Changing an antibody Fv against a Duganella HPt domain protein

The target is an HPt domain-containing protein from an unclassified Duganella, and this sequence may be only one domain of it: MATPVDPAFHDRLQVLRDKYAASVPERMAAIRDALVLCQGSLIPSHIEQLHHALHSVAGSAGSFGLAPLGDEARRIEQMVRGVLEAGAPWFGIEAAIHTLLQWADKDFGAGKIAAHD

The site spans two loops and their flanking helices. The starting Fv is: VH: EVQLQESGPSLVKPSQTLSLTCSVTGDSVTSDWWSWIRKFPGNKLEYMGYIDPDGDTYYHPSLKSRISITRDTSKNQYYLQLNSVTTEDTATYYCASGRPNVWGAGTTVTVSS VL: DIVLTQSPATLSVTPGDSVSLSCRASQSVDFLLHWYQQKSHESPRLLIKYADELLSGIPSRFSGSGSGTDFTLSINSVETEDFGMYFCQQFMDEPVTFGGGTKLEIK

The predicted pose of the binder on its target:
């Protein structure tokens, strides 16, 4: 039988969640900057940087209460991995990233992530 | 090391469904992108589609209405179904890893009455 | 659809010659182009990724160059095992397409 959660733990978790949410604009900027590199030239090192930026959000956002953001970053990350590893077409990746960036920018004024797509 | 082996019929009648199996060894069918590619008489290659690690698929737009790529994780296999075949579907069919540096030996399928 | 035009269709050479195979795209594919080799009675194999990256285990006499619409596969000092078909493939846009191939044959 688990013990009840300490109220101080809830407060500390919320502080961590607030810090993560405040970092989202810079995480989105990293994704945008990596996309700009790809738009200049689609070489493996640029595509890897885009993958890394998406992976960072995919691996962390859910732990800090932003699962929809993390899930969408993971979806786009898999598309990028397809280009790197499988010869999957680049088509559609830029549009998906632009949608993600718009969604993330809109949602921070209101708190929770709005529906997308 | 990944190895791929195609199996299925060598002769299919027009209007029937072509069904092929790719048996994968050396890797899990859920850990890579797995493709079907065919080579027509005259050496023309066509990329038919793939299934990704999440089970999502990509299909060549001209085939989308009649192609299906699926997998069975318990058998470590993935499959091609191509409905309503015609003689224009006569080709050698290859399965390939998503890193398409590993191809099966290919299986020749003739569509004929 | 992005059309890849390979030239020449056939290239007859003596072992020891150096050769260049052309692949031209109908619109830019950036660096998203692969080169494959297919010898008689074998499956295709990947030689070069992203226009110019030689796959591990491929002899250094093979090289790739180009970007955008104009790509070249070069073979320095052709060896007897190099005869066969060579294909380019683009993955910039859907559908993924292959070139029509160049046959490298002994003179």
């Amino acid at each position: 039988m688990a013990t009840p959660v300490d109220p101080a733990f809830h407060d500390r978790l919320q502080v961590l969640r607030d810090k993560y949410a405040a970092s989202v604009p810079e995480r989105m900027a990293a994704i945008r900057d990596a996309l700009v590199l790809c738009q200049g030239s689609l070489i493996p090192s640029h595509i890897e940087q885009l993958h890394h930026a998406l992976h960072s959000v995919a691996g962390s956002a859910g732990s800090f209460g932003l699962a929809p953001l993390g899930d969408e970053a993971r979806r786009i990350e898999q598309m990028v991995r397809g280009v790197l590893e499988a010869g999957a077409p680049w088509f559609g990746i830029e549009a998906a990233i632009h949608t993600l960036l718009q969604w993330a920018d809109k949602d921070f004024g209101a708190g929770k992530i709005a529906a997308h797509d | 090391e990944v190895q791929l082996q195609e199996s299925g019929p060598s002769l299919v009648k027009p209007s029937q469904t072509l069904s092929l199996t790719c048996s994968v060894t050396g890797d899990s069918v859920t850990s890579d992108w797995w493709s079907w590619i065919r080579k027509f008489p005259g050496n023309k290659l066509e990329y038919m589609g793939y299934i990704d690690p999440d089970g999502d698929t990509y299909y060549h737009p001209s085939l989308k209405s009649r192609i299906s790529i699926t997998r069975d994780t318990s058998k470590n296999q993935y499959y091609l179904q191509l409905n309503s075949v015609t003689t224009e579907d006569t080709a050698t069919y290859y399965c390939a890893s998503g890193r398409p540096n590993v191809w099966g030996a290919g299986t020749t399928v003739t569509v004929s009455s | 659809d992005i059309v890849l035009t390979q030239s020449p269709a056939t290239l007859s050479v003596t072992p020891g010659d150096s050769v260049s195979l052309s692949c031209r795209a109908s619109q830019s594919v950036d660096f998203l182009l692969h080169w494959y080799q297919q010898k008689s009675h074998e499956s295709p194999r990947l030689l070069i990724k992203y226009a110019d990256e030689l796959l591990s285990g491929i002899p250094s006499r093979f090289s790739g160059s180009g970007s955008g619409t104009d790509f070249t596969l070069s073979i320095n000092s052709v060896e007897t095992e190099d005869f066969g078909m060579y294909f380019c493939q683009q993955f910039m846009d859907e559908p993924v397409t292959f070139g029509g191939g160049t046959k490298l044959e002994i003179k």

H: and L: mark the antibody's heavy and light chains, and unprefixed residues belong to the target. Numbering is sequential along each chain. All structures and binding effects here are computational predictions rather than laboratory measurements.

Round 1. In silico, H:R99->F sharply lowers affinity relative to the starting design. The arginine, in CDR-H3, makes a backbone-to-backbone hydrogen bond with E85, while the variant has no reliable pose. Phenylalanine keeps those backbone atoms, so its rigid ring or missing charge may be the problem beside this acidic residue.

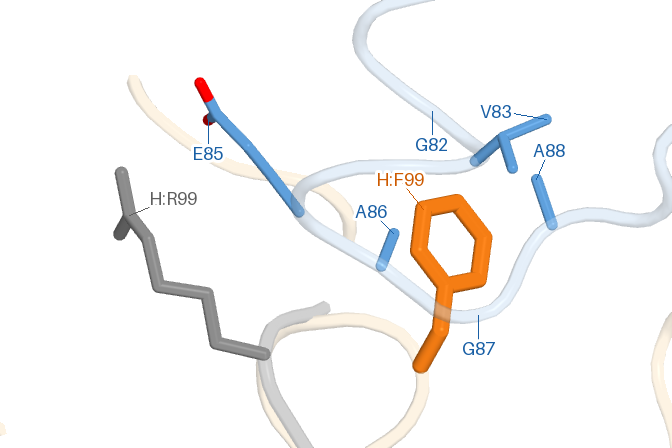
H:R99->F overlaid on the earlier pose near E85 and A86, with the old side chain gray, the new one orange and target residues blue. Only one of the repeated predictions is pictured each time, with dashes for its possible hydrogen bonds; the text goes by what most predictions agree on, which may be fewer bonds.

Round 2. L:F91->I with L:V96->H looks like a large predicted downgrade. In CDR-L3, L:F91 lies against V83, G87 and A88 and shares a backbone hydrogen bond with W90, while L:V96 touches P89. The variant cannot be placed confidently. Losing the flat ring or adding polar histidine could each disturb this nonpolar patch.

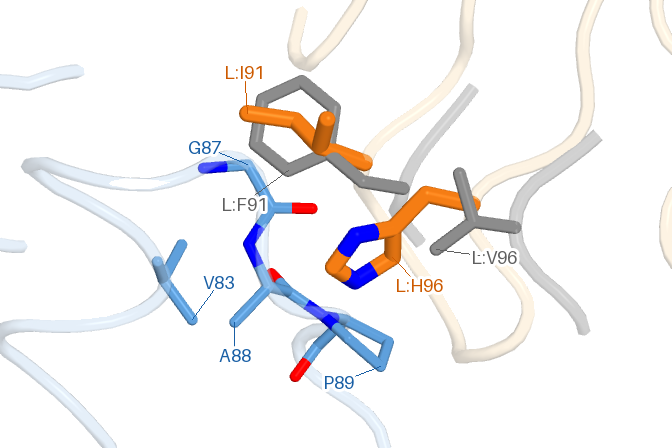
L:F91->I and L:V96->H overlaid on the earlier pose beside V83, G87, A88 and P89.

Round 3. For L:D30->N with L:D93->Y, the computed call is neutral, and neither is kept. In CDR-L1, asparagine preserves aspartate's packing on S41 and L42 and its hydrogen bond to the L42 backbone. L:93 only grazes P89 and F91 either way. The H:R99 backbone bond to E85 disappears without apparent net cost.

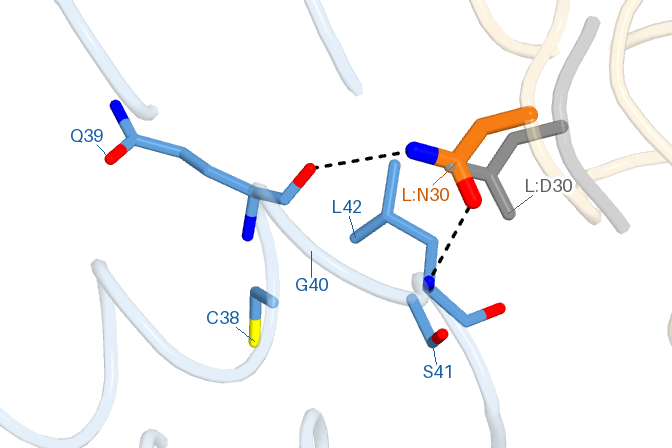
L:D30->N beside S41 and L42.

Round 4. The modelled verdict on L:D30->M is much worse. The packing on S41 and L42 and the hydrogen bond give way to an uncertain pose. Since asparagine preserves both, this spot probably needs a short polar group, which methionine lacks.

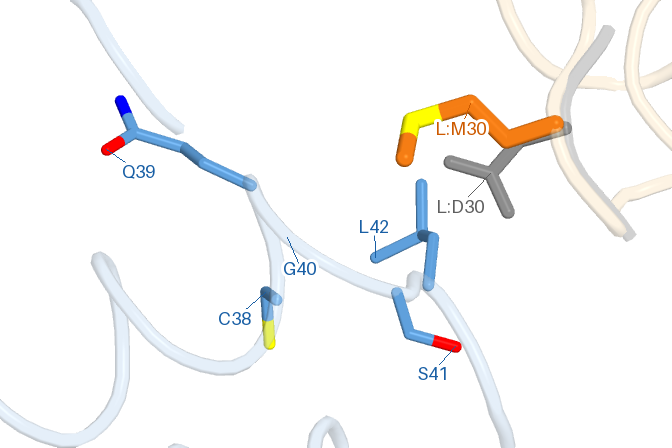
L:D30->M near G40, S41 and L42.

Round 5. With H:G98->F, L:D30->T and L:F91->W, predicted affinity falls far below the current lead's, and no dependable pose emerges. H:G98 originally skims E85, A86 and G87, where a ring may not fit. Threonine could misplace the bond to L42, and tryptophan could crowd V83 and A88. Their effects cannot be separated.

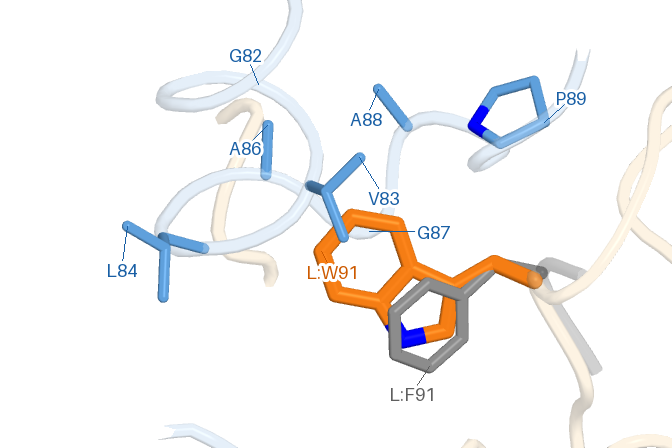
L:F91->W overlaid on the earlier pose near V83, G87 and A88.

Round 6. Checked in silico, H:W33->Y, L:L32->I and L:F91->G amount to a major downgrade. H:W33, in CDR-H1, covers R81, G82, E85 and A86, and L:L32 meets L42 and W90. The variant's pose is unresolved. Shrinking one ring, deleting another and moving leucine's branch plausibly loosens the fit.

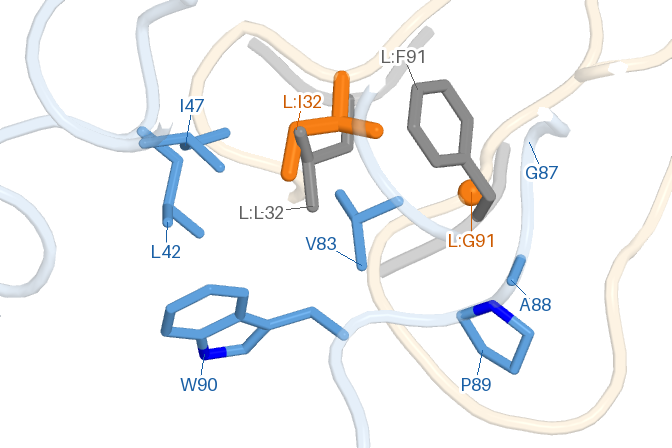
L:F91->G and L:L32->I overlaid on the earlier pose near L42, V83 and W90.

Round 7. The prediction for H:D54->E, H:G98->F and L:Y50->L is strongly unfavorable, with no trustworthy pose. H:D54, in CDR-H2, forms a salt bridge with R74 and a hydrogen bond with Q78, which longer glutamate might overshoot. L:Y50, in CDR-L2, rests on P44 and bonds to the V83 backbone, and leucine has neither its ring nor its hydroxyl. Crowding at H:98 is again possible.

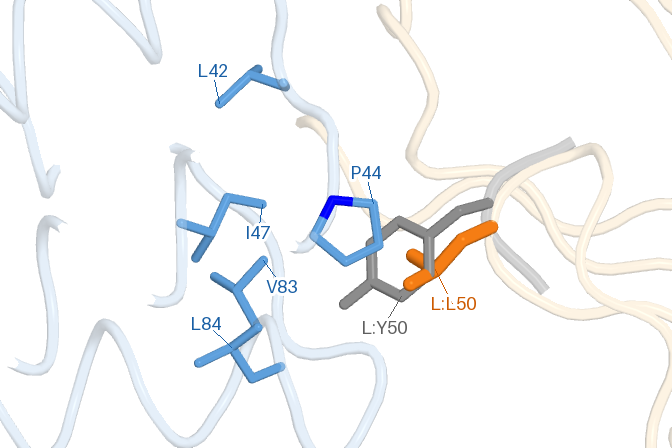
L:Y50->L overlaid on the earlier pose near P44, I47 and V83.

Round 8. H:W33->Q with L:Y50->I comes out far worse in the model. Both changes remove aromatic faces, one from the R81 to A86 stretch and one from P44, and the new contacts are uncertain. Glutamine and isoleucine may cover these surfaces too poorly.

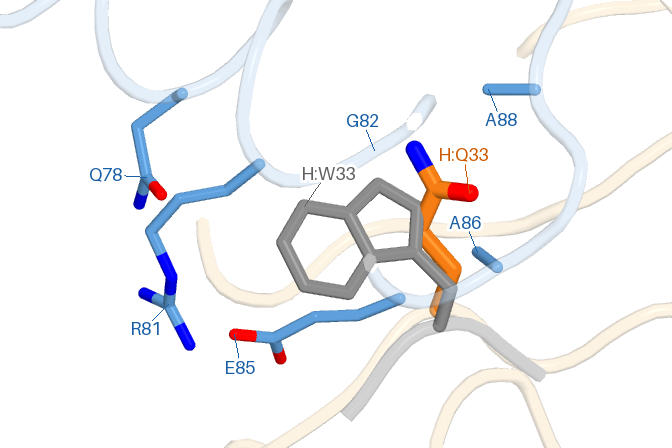
H:W33->Q overlaid on the earlier pose near R81, G82, E85 and A86.

Round 9. Computed affinity drops steeply with H:Y58->L, H:R99->K and L:F91->E, and the complex cannot be modelled confidently. Leucine replaces a ring stacked against P89, while lysine retains the positive charge near E85. Glutamate would bring charge to the nonpolar V83 and A88 patch, a plausible but unproven culprit.

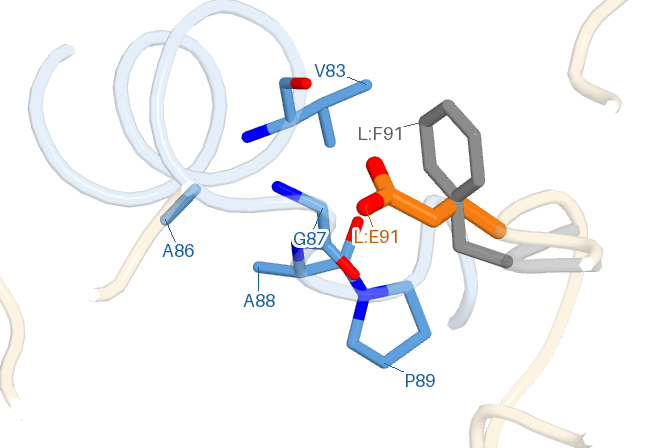
L:F91->E overlaid on the earlier pose near V83, G87 and A88.

Round 10. H:W33->Y with L:L32->K looks like a severe downgrade in silico, again without a reliable pose. Tyrosine offers less surface to the helix around G82, and lysine puts a charge where leucine met hydrophobic L42 and W90. Either could be responsible.

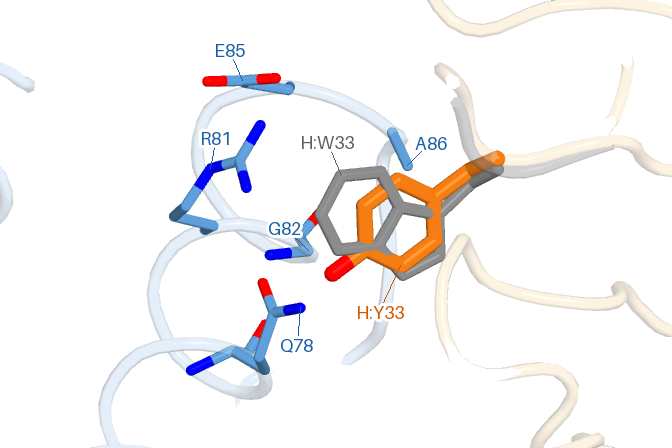
H:W33->Y overlaid on the earlier pose near R81, G82 and E85.

Round 11. For L:P95->A, the predicted call is strongly favorable, and this becomes the current lead. Neither residue makes steady target contact, so contacts do not explain the gain. Removing proline's constraint may help CDR-L3 position its neighboring side chains.

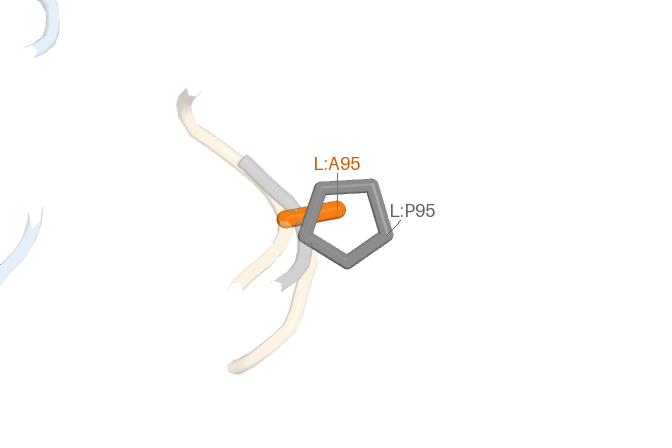
L:P95->A, with no target residue close enough to draw.

Round 12. H:N101->D with L:E53->V is modelled as better, and both join the current lead. H:101, in CDR-H3, has no lasting target contact before or after. Glutamate at L:53 packs against P44, whereas valine only brushes it, and L:K49 gains a hydrogen bond to the L84 backbone. Removing a nearby negative charge may free that lysine, but neither change is tested alone.

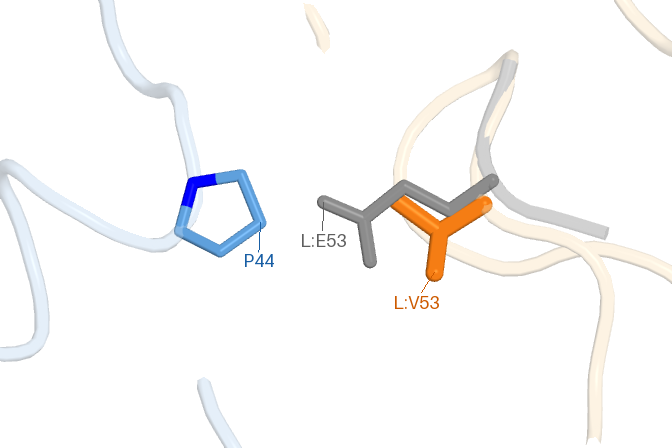
L:E53->V beside P44.

Round 13. With L:D30->N alone, predicted affinity is on par with the current lead, which stays unchanged. The S41 and L42 contacts and the hydrogen bond persist, and L:F31 now also touches S41. The negative charge appears dispensable here.

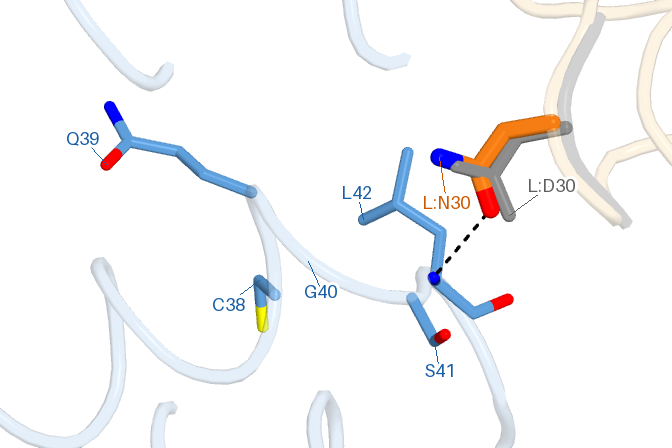
L:D30->N next to G40, S41 and L42.

Round 14. In silico, H:G98->Y, H:R99->N and L:D93->F are a large step down. Tyrosine presses against E85, A86 and G87, where glycine only skimmed the first two. In the current lead, H:R99 lies near like-charged R81 and forms a salt bridge with E85, whereas asparagine merely packs on E85. L:93 remains peripheral. The L:K49 bond and L:Y50 packing at L84 both vanish, suggesting that added bulk or lost charge unsettles the fit.

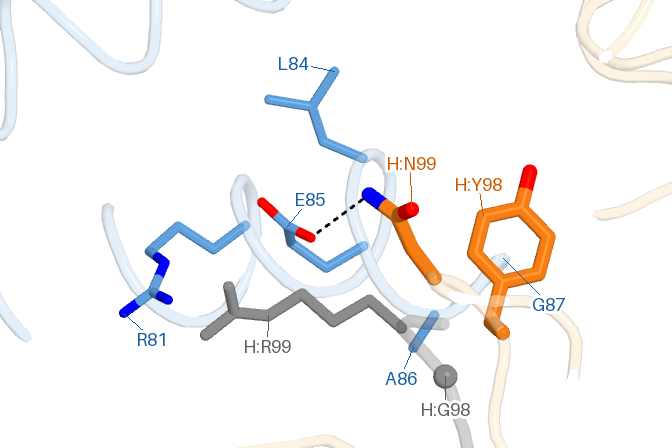
H:G98->Y and H:R99->N near R81, E85, A86 and G87.

Round 15. The computed call on L:D30->N, L:Y50->F and L:L55->E is favorable, and all are kept. Asparagine holds the same contacts, and L:F31 again reaches S41. Tyrosine at L:50 packed on P44 and L84 and bonded to the V83 and L84 backbones, whereas phenylalanine nestles against nonpolar P44, I47 and V83. The L:K49 bond is lost, and L:55 has no steady contact in either form. Since L:D30->N alone is neutral, the gain probably involves the other changes, perhaps through better hydrophobic packing.

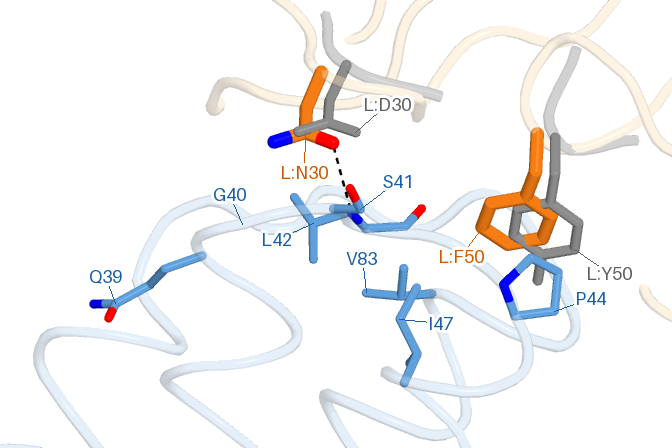
L:Y50->F and L:D30->N near S41, L42, P44, I47 and V83.

The best design overall carries H:N101->D, L:D30->N, L:Y50->F, L:E53->V, L:L55->E and L:P95->A. It is predicted to bind far better than the start, with a confidently modelled interface: VH: EVQLQESGPSLVKPSQTLSLTCSVTGDSVTSDWWSWIRKFPGNKLEYMGYIDPDGDTYYHPSLKSRISITRDTSKNQYYLQLNSVTTEDTATYYCASGRPDVWGAGTTVTVSS VL: DIVLTQSPATLSVTPGDSVSLSCRASQSVNFLLHWYQQKSHESPRLLIKFADVLESGIPSRFSGSGSGTDFTLSINSVETEDFGMYFCQQFMDEAVTFGGGTKLEIK

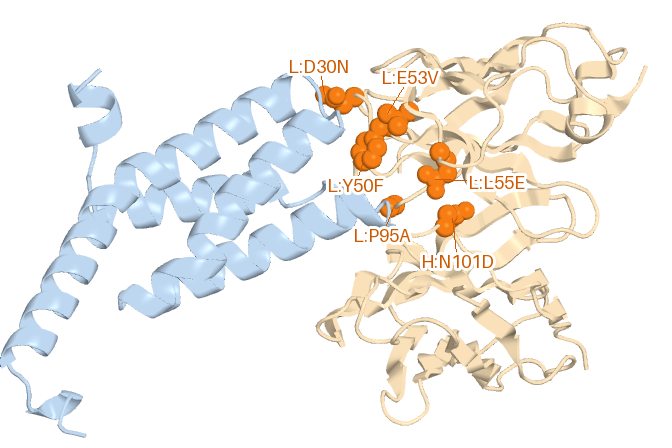
The whole final complex, with the target pale blue, the binder pale orange and side chains that differ from the start as orange spheres.

For this target, the predictions favor aromatic cover: H:W33 on the helix from Q78 to A86, L:F91 over V83, G87 and A88, and L:F50 against P44, I47 and V83. H:Y50 and H:Y58 add rings at A88 and P89, while L:L32, L:M92 and L:V96 supply nonpolar packing at L42, W90 and P89. The polar anchors are H:D54 at R74 and Q78, aspartate or asparagine at L:30 for the L42 backbone, and backbone bonds from L:F91 and L:M92 to W90 and F91. Arginine is preferred at H:99, beside E85, and alanine over proline at L:95, away from direct contact.

The predictions disfavor methionine at L:30 and phenylalanine at H:99. They also suggest avoiding rings at H:98, charges at L:32 or L:91, nonaromatic residues at L:50 and any replacement of H:W33 or L:F91, though that evidence comes only from combined changes.